# Side-chain replacements in a minibinder against Apoptogenic protein 1

Target, mitochondrial Apoptogenic protein 1 from Aculeata: MTNIVLQNHRVKYLTKLCRPFSMKREDLQGNRRLHPPDTIGPPDPVSNLRPIVFARPAKETYLQKRYRELRDETQQWNHAFWSKHNTSFVEERKQFQESLKAQGKITLNADDMSVFYKRFLDKNWQSHVSYNIAWYKRNVQILLFGIAAKISQFKFKEKVS

Starting design, a minibinder of 90 residues: DRRRREREFLFERIFGFLDAILELRRLRRRHGDGFSEKDRREFSRALARAYEEYERLLEALRDVAGDDREAYILAQFFQSFFFLIFRSFR

The site on the target combined a loop region, between I40 and I52, with a helical surface rich in aromatic residues. The binder's second helix ran past target A110, S114, Y117, F89 and R93 toward N48, and the backbone around the following turn formed hydrogen bonds with target R50. Its third helix ran back from target I40 across W82, W135, Y131, H128 and W125.

All structures were computational models of the complex, and all outcomes were predicted from them rather than measured. Each mutant was made from, and compared with, the working design, meaning the best design up to that point.

## Y51F

Y51, in the binder's second helix, lay against target F89 and Y117. Replacing it with phenylalanine raised the predicted affinity, and the mutant became the working design. F51 kept both aromatic neighbors and also reached target L121, suggesting that this hydrophobic patch suited a ring without a polar hydroxyl.

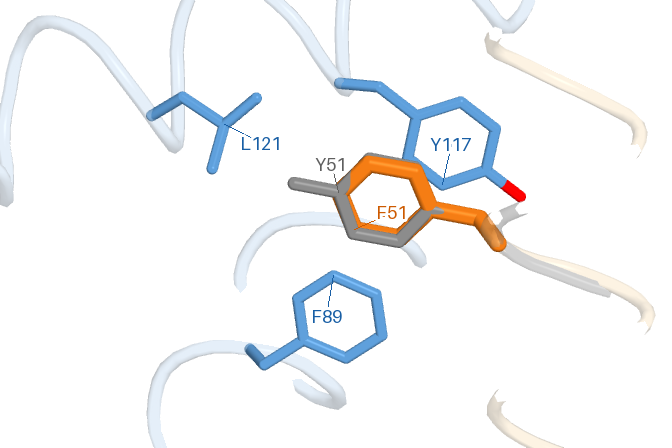
Y51F beside target F89, Y117 and L121, with the old side chain in gray, the new one in orange and target residues in blue. These views use one predicted model apiece and draw its polar contacts as dashes; the discussion ignores those that don't recur across predictions.

## R90A

The binder's last residue, R90, formed a salt bridge with target D122 but also sat near the like charge of target K118. The alanine mutant ranked about level with the working design and was not kept. A90 had no persistent contact, so the loss of an attraction may have been offset by relief from a repulsion.

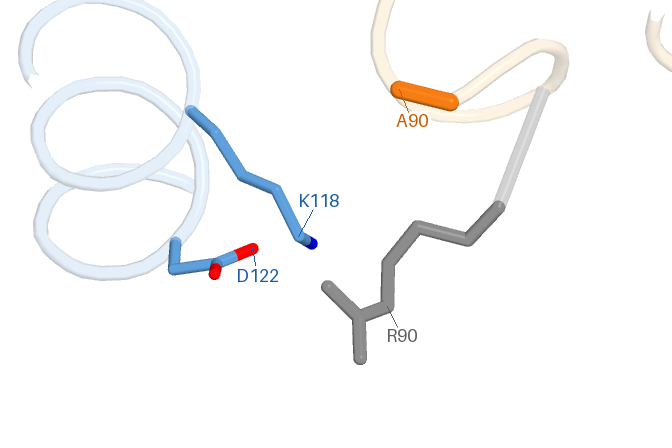
R90A with target K118 and D122.

## R41Q + R69V + A71S

Binder R41, in the second helix, grazed target D111, while in the third helix R69 rested on target I40 and A71 lightly met target R50. With all three replaced, the mutant ranked far lower and was discarded. It could not be placed reliably on the target, leaving no contacts to explain the drop and no way to assign it to one replacement.

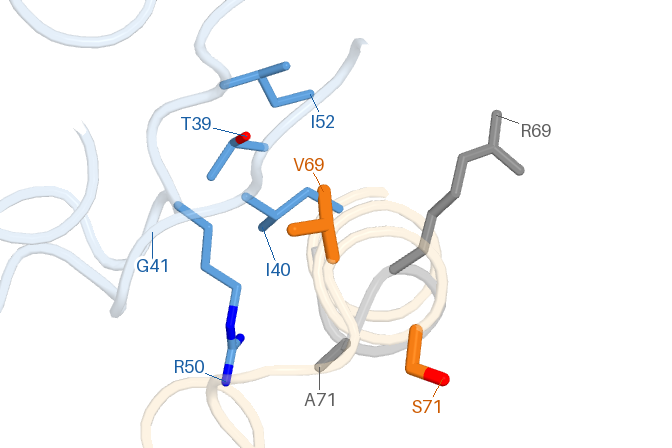
R69V and A71S superposed on the earlier design's pose, near target I40, R50 and I52.

## L47Q

Glutamine replaced L47, a second-helix residue that leaned against target Y117 and K118. Predicted affinity was essentially unchanged, and leucine stayed. Q47 exchanged those contacts for a hydrogen bond to target S114. Among other adjustments, binder R87 gained a salt bridge with target D122 and binder A48 lost contact with target Y117, so gains and losses plausibly balanced.

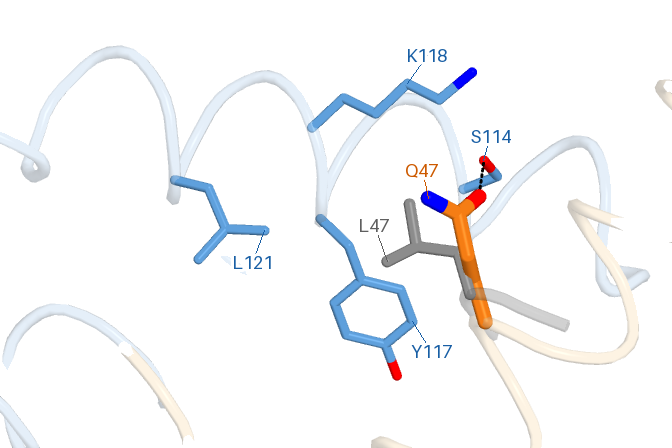
L47Q among target S114, Y117, K118 and L121.

## F83T

In the third helix, the ring of binder F83 touched target W82, H85, F120, L121 and H128. The mutant with threonine here ranked higher, and F83T joined Y51F in the working design.

T83 still met target W82 and H128 and added a hydrogen bond to N132. Binder F82, R87 and R90 also gained contacts, with target H85, V129 and L121 respectively. The smaller side chain probably let the helix settle more favorably while offering a polar partner to the target's asparagine.

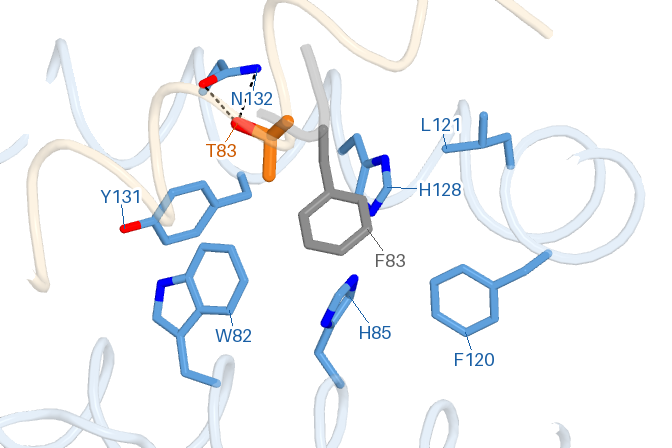
F83T with surrounding target residues, including W82, H85, H128 and N132.

## F51L

Binder F51, nestled among target F89, Y117 and L121, was changed to leucine. Predicted affinity was much lower, so phenylalanine was retained. No dependable complex emerged for the mutant. Since both tyrosine and phenylalanine had been accommodated, the patch seemed to need the reach and flat face of a ring, which leucine lacks despite being hydrophobic.

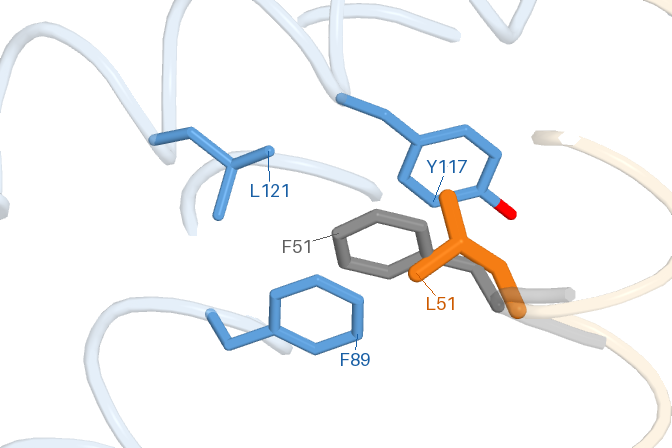
F51L overlaid on the earlier design's pose, with target F89, Y117 and L121.

## R62L

Near the end of the second helix, binder R62 lay along target P43, P45 and N48 and hydrogen-bonded to N48. With leucine in its place, the design ranked far lower and was set aside.

L62 touched target N48 without the hydrogen bond, and the binder shifted. Its F77 reached target W135, but its E55 and L58 no longer rested on target F89 and N48, and its L61 backbone lost the bond to target R50. A polar link at position 62 may therefore have helped hold the helix in register.

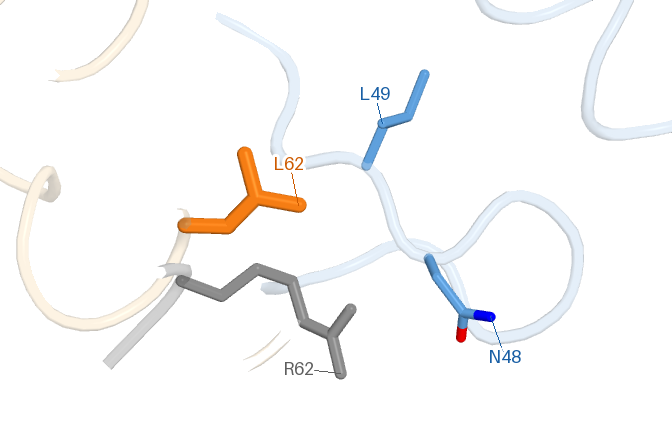
R62L near target N48 and L49, with the earlier binder superposed on the new pose.

## A71R

A71, early in the binder's third helix, made only glancing contact with target R50. An arginine here lowered the predicted affinity and was not adopted. R71 found no lasting partner, and the bond between the binder's L61 backbone and target R50 disappeared. A bulky, positive side chain may have disturbed the nearby target arginine.

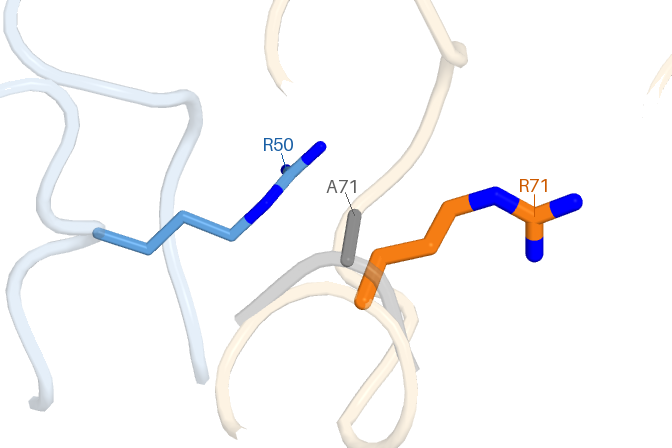
A71R next to target R50.

## R90K

In the working design, R90 now touched target L121, D122 and W125, keeping its salt bridge to D122. Lysine made no appreciable difference to the ranking, and arginine remained. K90 only brushed target D122 and W125. Together with the alanine mutant, this suggested that the terminal contacts contributed little.

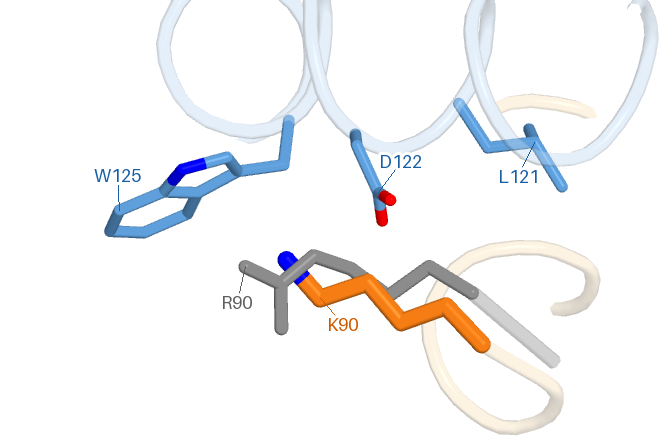
R90K with target L121, D122 and W125.

## R62E

Glutamate was substituted for binder R62, the neighbor of target P43 and P45 and hydrogen-bond partner of N48. Predicted affinity fell sharply, and the mutant was dropped. Modeling gave no trustworthy arrangement of the two chains. Like leucine, a charged glutamate side chain cannot donate a hydrogen bond, and it may also have been repelled by nearby target D44.

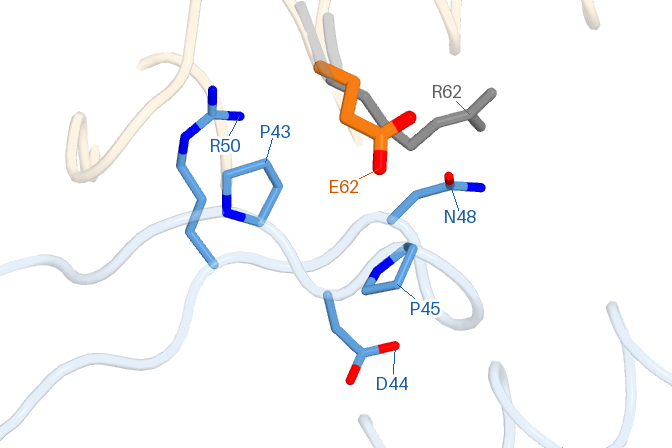
R62E placed on the earlier design's pose, beside target P43, D44, P45, N48 and R50.

## F43Y

Binder F43, in the second helix, had no regular contact with the target. The tyrosine mutant ranked much the same and was not carried forward. Y43 likewise stayed unengaged, so its hydroxyl apparently had nothing to add to the interface.

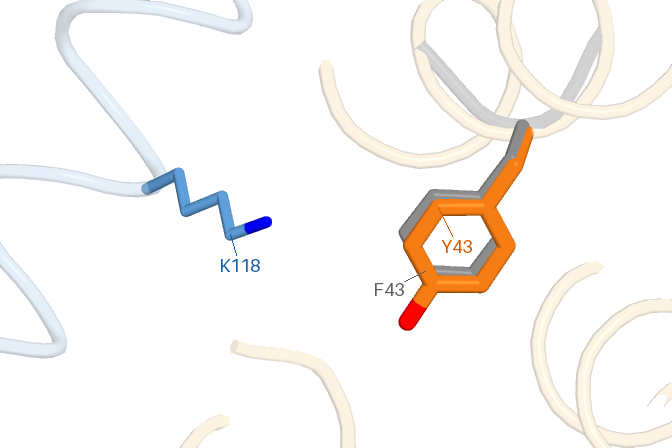
F43Y shown with target K118.

## E70T

Threonine replaced E70, a third-helix residue without a consistent target partner. Predicted affinity held steady, and the working design kept glutamate. T70 also remained outside the interface. Nearby, binder D68 and A71 gained contact with target I40 and R50 respectively, while binder G66 lost its backbone bond to R50, apparently with little net effect.

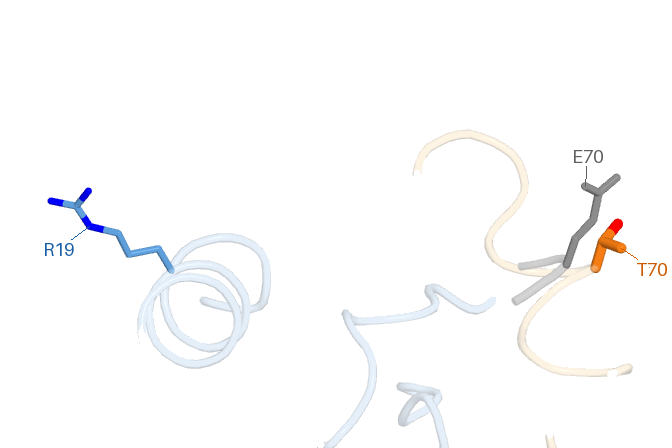
E70T shown with target R19.

## R62N

Binder R62, with its contacts to target P43, P45 and N48, was next changed to asparagine. This mutant ranked on a par with the working design, which retained arginine.

N62 preserved the contact with target P43 and the hydrogen bond to N48, although binder Q79 lost its own bond to that residue. Arginine and asparagine both have side chains that donate hydrogen bonds, unlike leucine and glutamate. That ability, more than length or positive charge, seemed the best explanation for all four results.

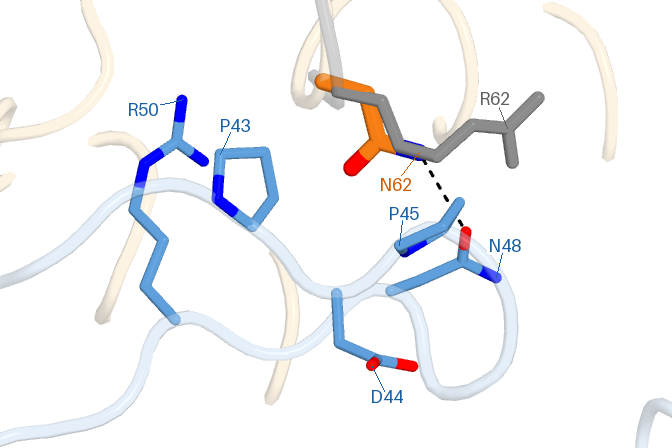
R62N beside target P43, D44, P45, N48 and R50.

## F82R

F82, in the binder's third helix, sat against target H85, F120 and H128. Exchanging it for arginine gave a far lower predicted affinity, and the replacement was rejected. The mutant's position on the target was uncertain. A likely cause was the cost of putting a charge into an aromatic cluster previously occupied by a neutral ring.

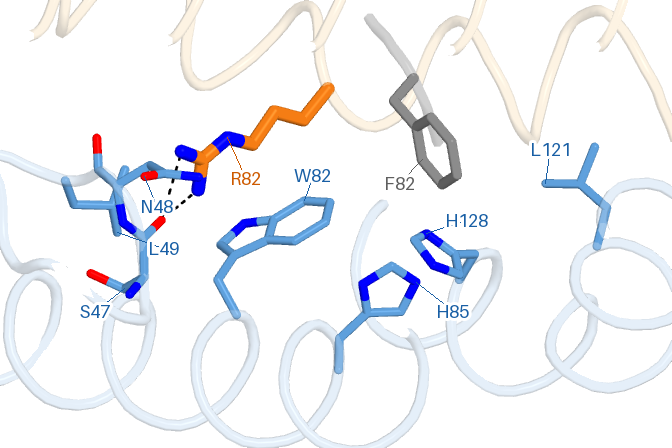
F82R with nearby target residues, including W82, H85, L121 and H128.

## L84A

Binder L84, a third-helix residue resting on target N132, was shortened to alanine. The ranking hardly moved, and leucine was kept. A84 made only marginal contact with N132, implying that the larger hydrophobic side chain had gained little from this polar neighbor.

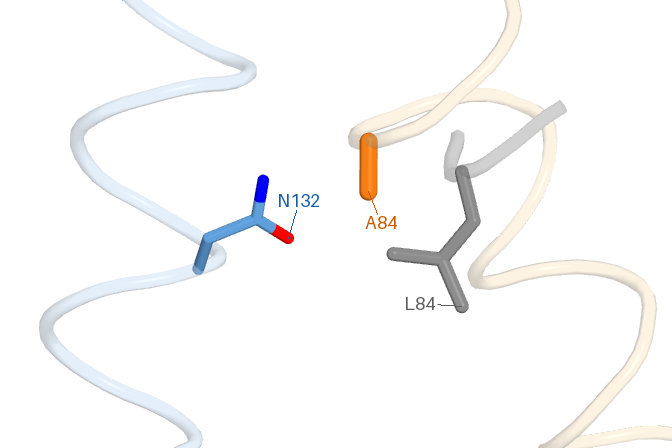
L84A next to target N132.

## E55A

From the second helix, binder E55 lay against target F89 and formed a salt bridge with R93. The alanine mutant ranked much lower and went no further. No well-defined binding mode was found for it. Alanine could supply neither the charge nor the reach of glutamate, and either loss might have removed an anchor.

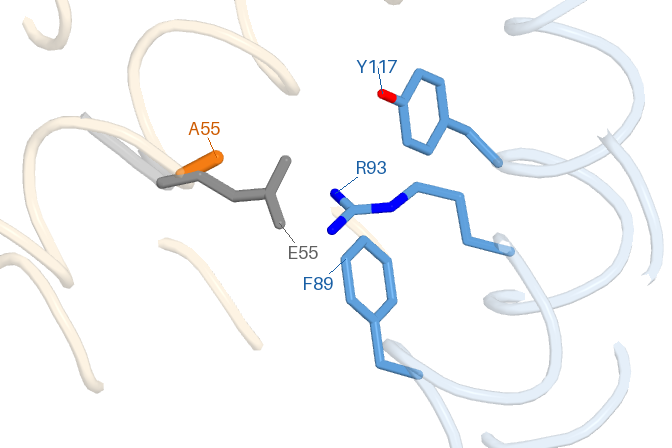
E55A mapped onto the earlier design's pose, with target F89, R93 and Y117.

## A48M + Q76W + T83I

Binder A48 sat against target A110 and Y117. In the third helix, Q76 hydrogen-bonded to target N78 and Y131 and touched W135, while binder T83 met target W82 and H128 and bonded to N132. Replacing all three left predicted affinity far lower, and none of the changes was retained.

The modeled complex was too uncertain to interpret. Crowding by larger side chains and the loss of polar groups were both plausible causes, but the individual effects could not be separated.

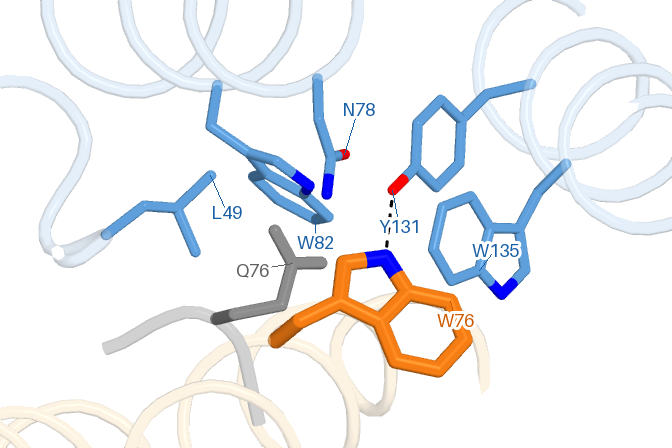
Q76W among target L49, N78, W82, Y131 and W135.

## S44N + A48S + S80A

In the binder's second helix, S44 hydrogen-bonded to target S114, and A48 touched target A110 and Y117. In its third, S80 skimmed target W82, Y131, N132 and W135. The triple mutant ranked higher and became the working design.

N44 lay against target S114 and hydrogen-bonded to K118. S48 kept alanine's contacts while bonding to the target backbone at A110 and S114, and A80 settled against target W135. Binder R45 also gained a salt bridge with target D111, and binder T83 reached target Y131, although binder Q76 lost its bonds to target N78 and Y131. A richer polar network on one helix and a nonpolar fit on the other may have outweighed that loss, but no single replacement could be credited.

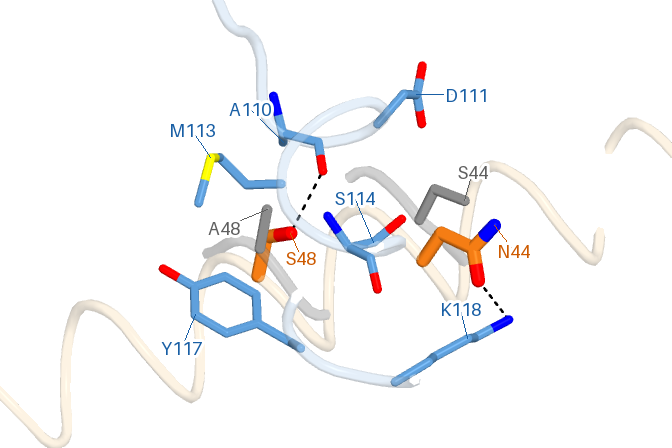
A48S and S44N facing target A110, D111, S114, Y117 and K118.

## The final design: S44N + A48S + Y51F + S80A + F83T

The best design overall ranked far higher than the starting one, and its interface was predicted with confidence.

Final sequence: DRRRREREFLFERIFGFLDAILELRRLRRRHGDGFSEKDRREFNRALSRAFEEYERLLEALRDVAGDDREAYILAQFFQAFFTLIFRSFR

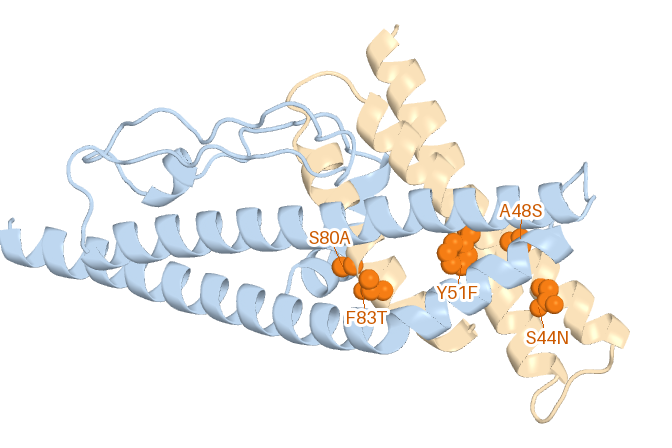
The whole final complex, with the target in pale blue, the binder in pale orange and side chains that differ from the start as orange spheres.

## What the target wanted from a binder

On the binder's second helix, the predictions favored an aromatic ring at 51, preferably phenylalanine, against target F89, Y117 and L121. They also favored glutamate at 55 opposite target R93, and a hydrogen-bond donor at 62, arginine or asparagine, for target N48. On the third helix, they preferred phenylalanine at 82 near target H128 and the small, polar threonine at 83 near N132. Binder N44, S48 and A80 were favored as a set, whereas positions 43, 47, 70, 84 and 90 tolerated the replacements tried.

The predictions argued against leucine at binder position 51, alanine at 55, leucine or glutamate at 62, and arginine at 82. They also disfavored arginine at 71, close to where target R50 held the binder's backbone, and the combinations R41Q + R69V + A71S and A48M + Q76W + T83I.